The target is ribosomal protein S18 acetylase RimI from Actinomycetota.

Target sequence: MPTVDLTPLPPGAAGELLTLQRAAYVTEAQLYDDVRLPALVQTLAELEHELTTGSCLAARAGSRLVGAVRTRERDGVLHVGRLVVAPDLQGHGIGTRLLLAAEQATGLPRATLFTGARSTANLRLYGRHGYVESHRERVRPGLELVHLVKELRPTEGGSGG

Starting binder: MKEITKEEEERIIKEKGIPKLESENKFIRPIIIYDEENGEIYLFIEEYDKKDRSKVKIYYDVFKKN

Predicted complex (target, then binder):
Amino acid sequence: MPTVDLTPLPPGAAGELLTLQRAAYVTEAQLYDDVRLPALVQTLAELEHELTTGSCLAARAGSRLVGAVRTRERDGVLHVGRLVVAPDLQGHGIGTRLLLAAEQATGLPRATLFTGARSTANLRLYGRHGYVESHRERVRPGLELVHLVKELRPTEGGSGG
Amino acid sequence: MKEITKEEEERIIKEKGIPKLESENKFIRPIIIYDEENGEIYLFIEEYDKKDRSKVKIYYDVFKKN
């Protein structure tokens, strides 16, 4: 397992990021039998625009981008999305490192994310890190999204009143 | 991504080098090639028909590495 460093996504890396995103979402494409999932059909221009309105944390092994996570702060909530790890390097904790780094980078008290209801590996990952289901959303037949939330800074309740 | 023929995929792979990514036992397979000389990254997504593995659709894109 090579040494992996986490940094903000460097400028000009959108093409490499899109390549990684598409390769990582093959697992979902096969699970849902659908090569037209949003993550696979997103264009470079759409990704570049998305990157101007949020933040992206990158994981690199030397010069190779091997993981990423995107975040947006909206209405007082950290929205975490597009957590991807290179298929050849999955299972080595890179996804966990990215998720925790994204959470530690915000001052906001709450994070939210979503994943497909059949994406059991993702649900286990998020559950292990304190995310709890908030609601479900039916996108279409065969695709249901599970939305999850985590309190990053629990309030001082009870004793203060 | 654009759809290309198997012949075009094979030509590009032969010209650009050994893929960095391999996948087993999948009907939807990514192939990534880094062309370090030109600073380019090639992505192929192969979609095999589940009933006839001789049938494949190939989706292709290339990006600059910055």

All structures and binding effects described here are inferred by computation, not observed in experiments.

## Mutant 1: position 65

With aspartate in place of the binder's Lys65, predicted binding is much weaker. This loop lysine rests against target Glu16, so an acid here may be repelled. No reliable pose emerges, and the starting binder remains the reference.

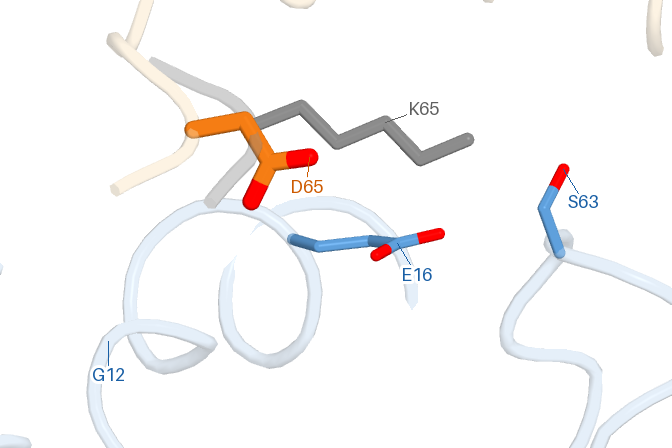
Aspartate (orange) in place of Lys65 (gray), with target Gly12, Glu16 and Ser63 (blue). Only one of the repeated predictions is pictured each time, with dashes for its possible hydrogen bonds; the discussion ignores those that don't recur across predictions.

## Mutant 2: positions 21, 43 and 63

Tryptophan in place of Leu21, phenylalanine in place of Leu43 and glutamine in place of Phe63 are together favored by the calculation. Trp21, on strand 1, retains contact with target Pro87 and Asp88. Phe43, on strand 3, keeps target Thr19 and Arg22 and adds Ala23 and Val26. Gln63, on strand 4, keeps target Gly15 but gives up Leu18 and Leu44. Broader nonpolar coverage of the helix may help, although no mutation is isolated. This becomes the reference.

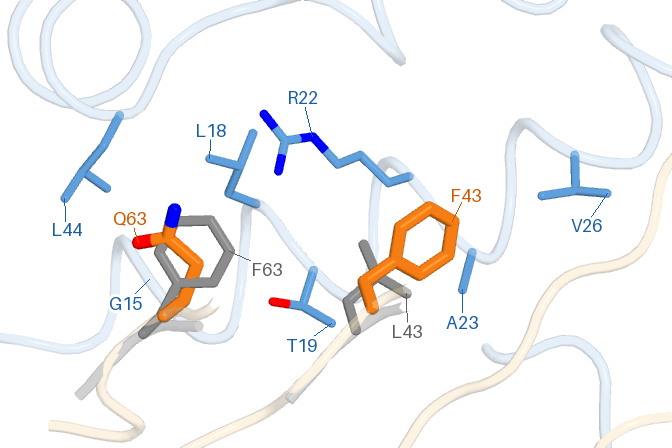
Glutamine in place of Phe63 and phenylalanine in place of Leu43, with target Gly15, Leu18, Arg22 and Val26.

## Mutant 3: positions 43 and 45

Asparagine in place of Phe43 and valine in place of Ile45 make predicted binding much weaker. The original strand 3 residues cover the target's helix and Val35. Smaller replacements, one polar, probably strip away that cover, but there is no dependable pose to inspect.

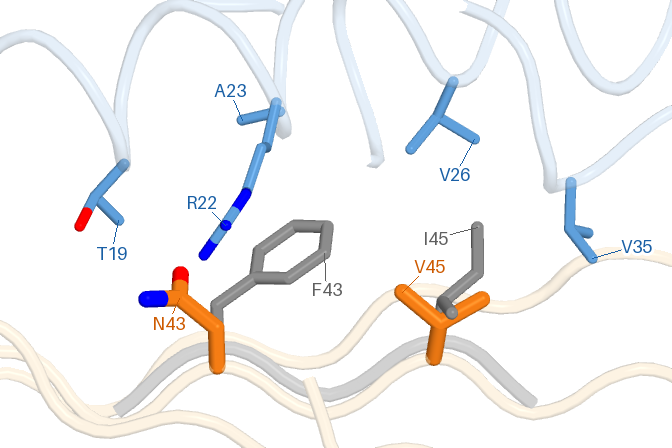
Asparagine in place of Phe43 and valine in place of Ile45, overlaid on the reference pose with target Arg22, Val26 and Val35.

## Mutant 4: position 47

Aspartate in place of Glu47 leaves predicted binding about the same. The shorter acid on strand 3 still meets target Val35 and approaches the like-charged target Asp33 without evident cost. The reference keeps glutamate.

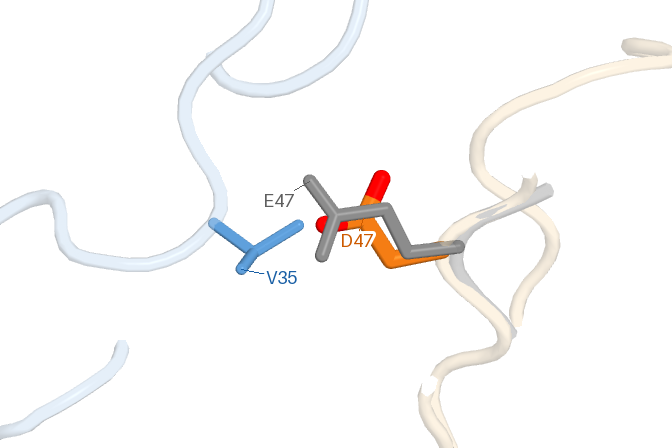
Aspartate in place of Glu47, with target Val35.

## Mutant 5: positions 20 and 30

Predicted binding is stronger with leucine in place of Lys20 and alanine in place of Pro30. On strand 1, Leu20 grazes target Arg64 and Asp88, where lysine had no lasting partner. Ala30 keeps the contact with target Val26 and may suit strand 2 better than proline. Elsewhere, binder Trp21 reaches target Val26, and binder Asn25 hydrogen-bonds to target Gln30. Both mutations enter the reference, their separate contributions unknown.

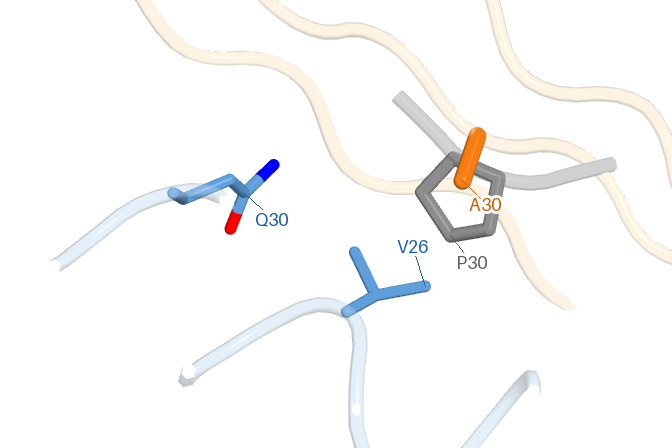
Alanine in place of Pro30, with target Val26 and Gln30.

## Mutant 6: positions 24, 43 and 59

The calculation strongly disfavors proline in place of Glu24 combined with leucine in place of both Phe43 and Tyr59. Of the three, only Phe43 makes substantial contact, with target Arg22, Ala23 and Val26. Losing its ring may hurt, as may proline in strand 1, but the mutant's placement is uncertain.

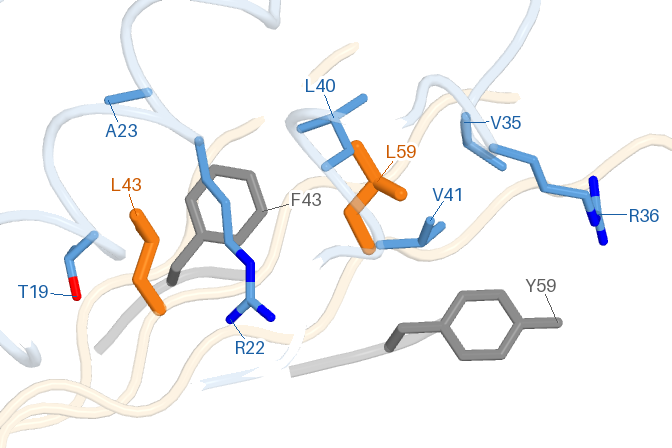
Leucine in place of Phe43 and Tyr59, overlaid on the reference pose with target Arg22, Ala23, Val35 and Arg36.

## Mutant 7: position 25

Glutamine in place of Asn25 makes little difference to predicted binding and is not kept. The loop loses its hydrogen bond to the backbone of target Gln30, suggesting that this bond is dispensable.

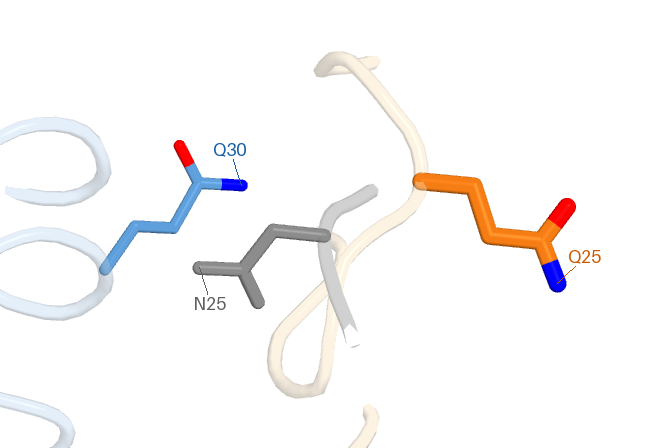
Glutamine in place of Asn25, with target Gln30.

## Mutant 8: position 45

Serine in place of Ile45 greatly weakens predicted binding. Isoleucine lies against target Val35, whereas the small, polar serine finds no stable partner. This single mutation points to a need for nonpolar bulk here.

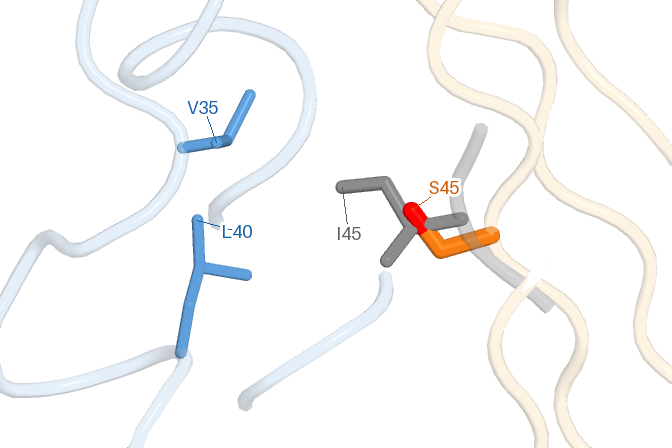
Serine in place of Ile45, with target Val35 and Leu40.

## Mutant 9: positions 23, 43 and 64

Lysine in place of Ser23, leucine in place of Phe43 and arginine in place of Lys64 give weaker predicted binding. Position 23 still hydrogen-bonds to target Gln30, now through its backbone, and position 64 loses only glancing contacts. Leu43 keeps target Arg22 and Ala23 but misses Val26, a plausible though unisolated cause.

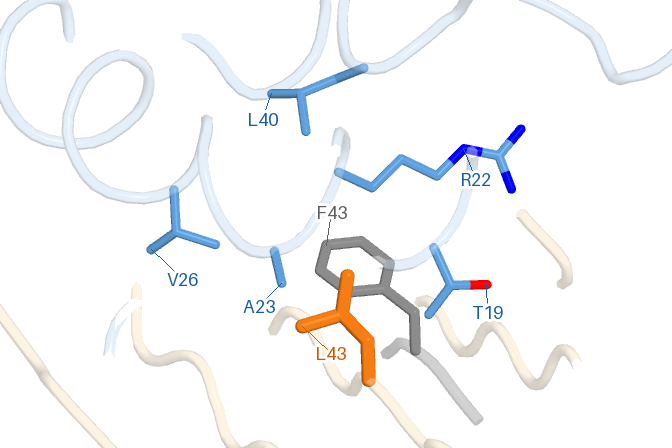
Leucine in place of Phe43, with target Arg22, Ala23 and Val26.

## Mutant 10: position 66

With leucine in place of Asn66, predicted binding is essentially unchanged. The terminal residue still touches target Gly12 but loses hydrogen bonds to the target backbone at Pro11 and Gly12. Water may readily replace such bonds. The reference stands.

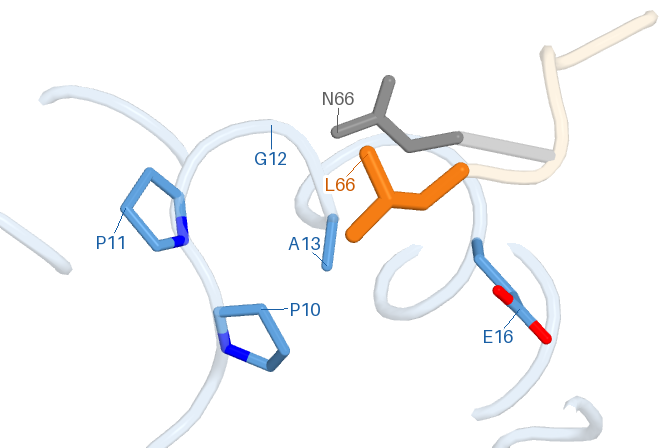
Leucine in place of Asn66, with target Pro11 and Gly12.

## Mutant 11: positions 20 and 28

Asparagine in place of both Leu20 and Ile28 is heavily disfavored by the calculation. Leu20 is peripheral, but Ile28 on strand 2 nestles among target Ala29, Gln30, Asp33 and Val35. Asn28 keeps only Gln30 and Val35 of that patch, making it the likelier cause despite its hydrogen bond to Gln30.

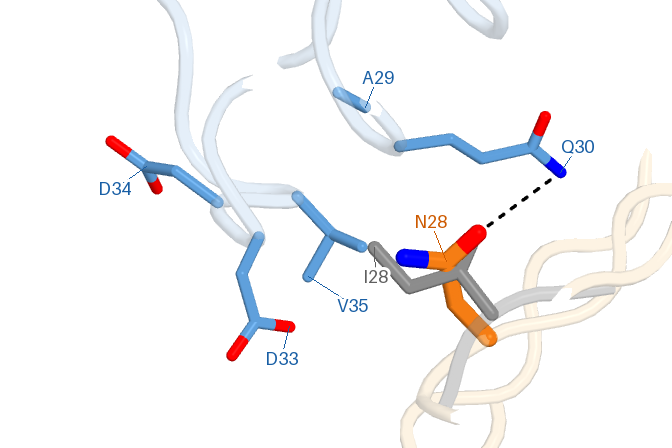
Asparagine in place of Ile28, with target Ala29, Gln30, Asp33 and Val35.

## Mutant 12: position 21

Proline in place of Trp21 weakens predicted binding. The broad indole spans target Val26, Pro87 and Asp88, while proline merely brushes target Gln30 and Pro87. Lacking a backbone NH, proline may also disturb the strand.

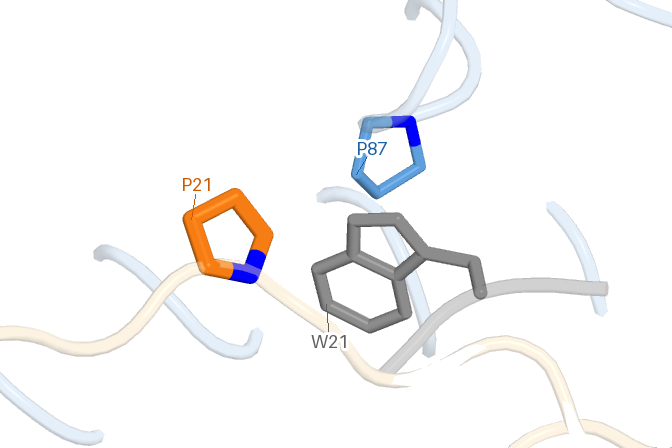
Proline in place of Trp21 near target Pro87, with the reference overlaid on the new pose.

## Mutant 13: positions 28, 47 and 65

Lysine in place of Ile28, valine in place of Glu47 and glutamate in place of Lys65 leave predicted binding far weaker. Without a trustworthy pose, the old contacts offer the only clues: a charge enters the patch around target Val35, a salt bridge to target Arg36 becomes impossible, and an acid would face target Glu16.

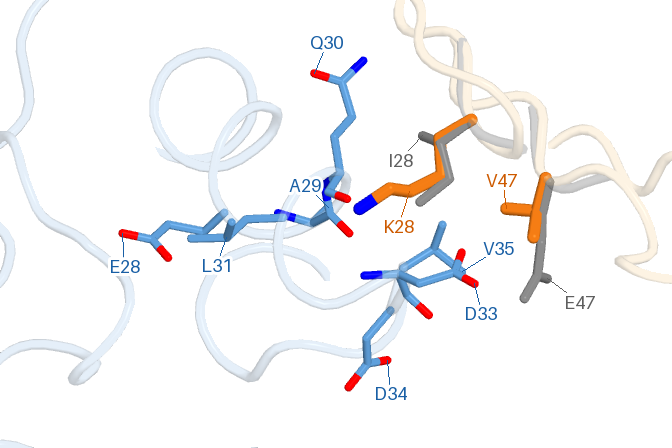
Lysine in place of Ile28 and valine in place of Glu47, overlaid on the reference pose with target Gln30, Asp33 and Val35.

## Mutant 14: positions 21 and 50

For leucine in place of Trp21 with proline in place of Lys50, predicted binding is much weaker. Leu21 retains target Pro87 but not Val26 or Asp88, and the loop at position 50 loses its salt bridge to target Asp33. Either loss could matter.

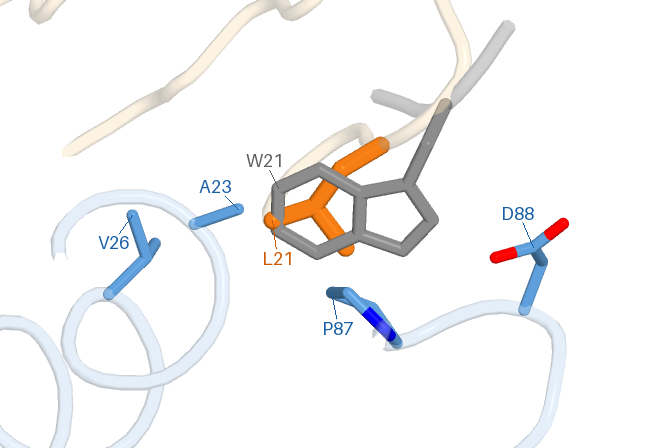
Leucine in place of Trp21, with target Ala23, Val26, Pro87 and Asp88.

## Mutant 15: positions 25, 32 and 65

Leucine in place of Asn25, asparagine in place of Ile32 and aspartate in place of Lys65 are disfavored by the calculation. The binder shifts: Leu25 trades a hydrogen bond for packing against target Val26, Thr27 and Gln30, and position 32 moves from target Ala23 to Thr19. Asp65 leaves target Glu16 and Ser63 for Leu44, where nearby target Glu48 may repel it.

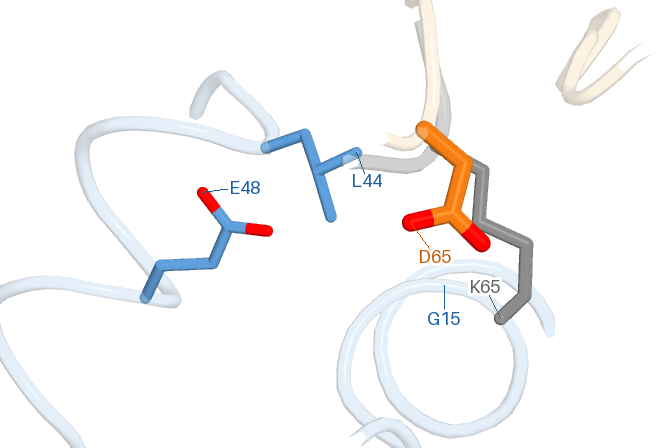
Aspartate in place of Lys65 near target Gly15, Leu44 and Glu48, with the reference overlaid on the new pose.

## Mutant 16: position 19

Lysine in place of Pro19 strengthens predicted binding and joins the reference. Neither residue holds a contact with the target, so the effect appears indirect, perhaps through a more regular strand 1. Binder Trp21 gains target Ala23 but loses Asp88, and such scattered changes give no clear explanation.

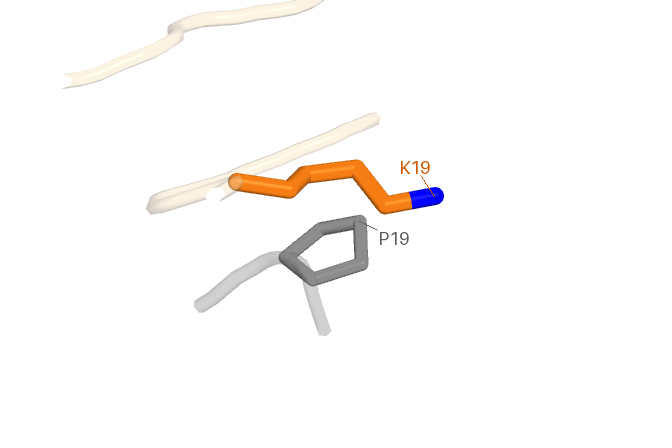
Lysine in place of Pro19, with no target residue near enough to draw.

## Mutant 17: position 47

Isoleucine in place of Glu47 is strongly disfavored by the calculation. Both touch target Val35, so that contact does not explain the result. Since aspartate is tolerated, negative charge may matter, perhaps through target Arg36, which pairs with Glu47 in some models.

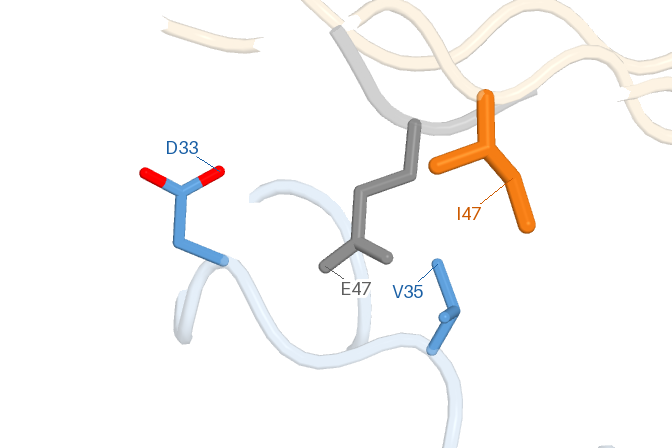
Isoleucine in place of Glu47, with target Asp33 and Val35.

## Mutant 18: positions 23, 43 and 47

With alanine in place of Ser23, asparagine in place of Phe43 and lysine in place of Glu47, predicted binding is far weaker. No credible pose results. Possible causes include losing serine's hydrogen bond to target Gln30, removing the ring from target Arg22, Val26 and Leu40, and reversing the charge at position 47.

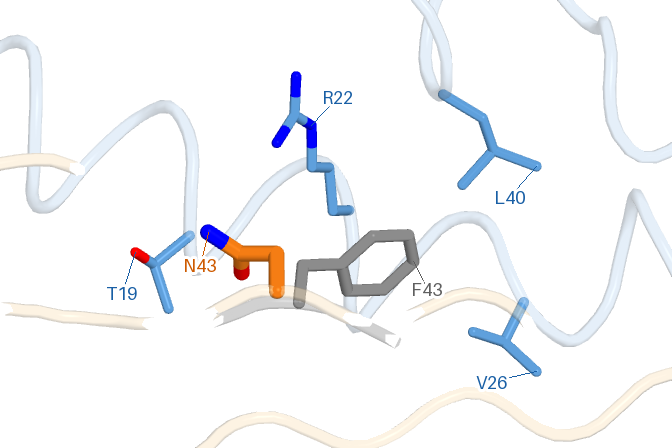
Asparagine in place of Phe43, overlaid on the reference pose with target Thr19, Arg22, Val26 and Leu40.

## What the predictions favor

Mutant 16 is the best design, with far stronger predicted binding than the start. It carries Lys19, Leu20, Trp21, Ala30, Phe43 and Gln63.

Final binder: MKEITKEEEERIIKEKGIKLWESENKFIRAIIIYDEENGEIYFFIEEYDKKDRSKVKIYYDVQKKN

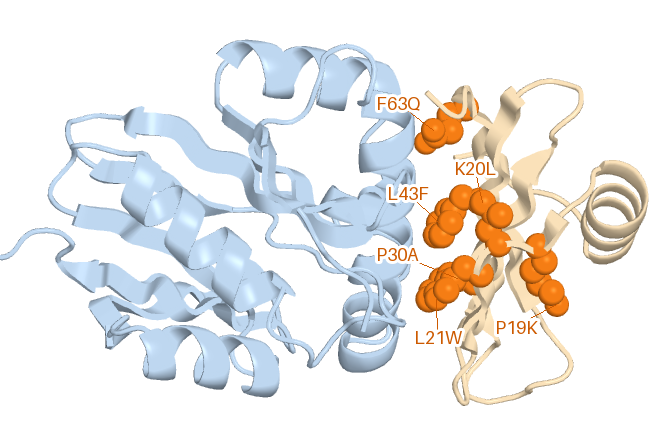
The final complex, with the target pale blue, the binder pale orange and side chains changed from the start as orange spheres.

The predictions favor a nonpolar sheet face against the target's helix around Val26 and its loop at Val35. On the binder, that means large aromatics at 21 and 43 and isoleucine-like bulk at 28 and 45. Around this core they favor an acid at 47 and lysine at 65, beside target Glu16. Binder Lys50 and Asp61 form salt bridges with target Asp33 and Arg22, respectively, although neither is tested alone. The side-chain hydrogen bonds at binder positions 25 and 66 appear optional. The calculations argue against small or polar replacements in the core, an acid at 65, a nonpolar residue at 47 and proline in strand 1.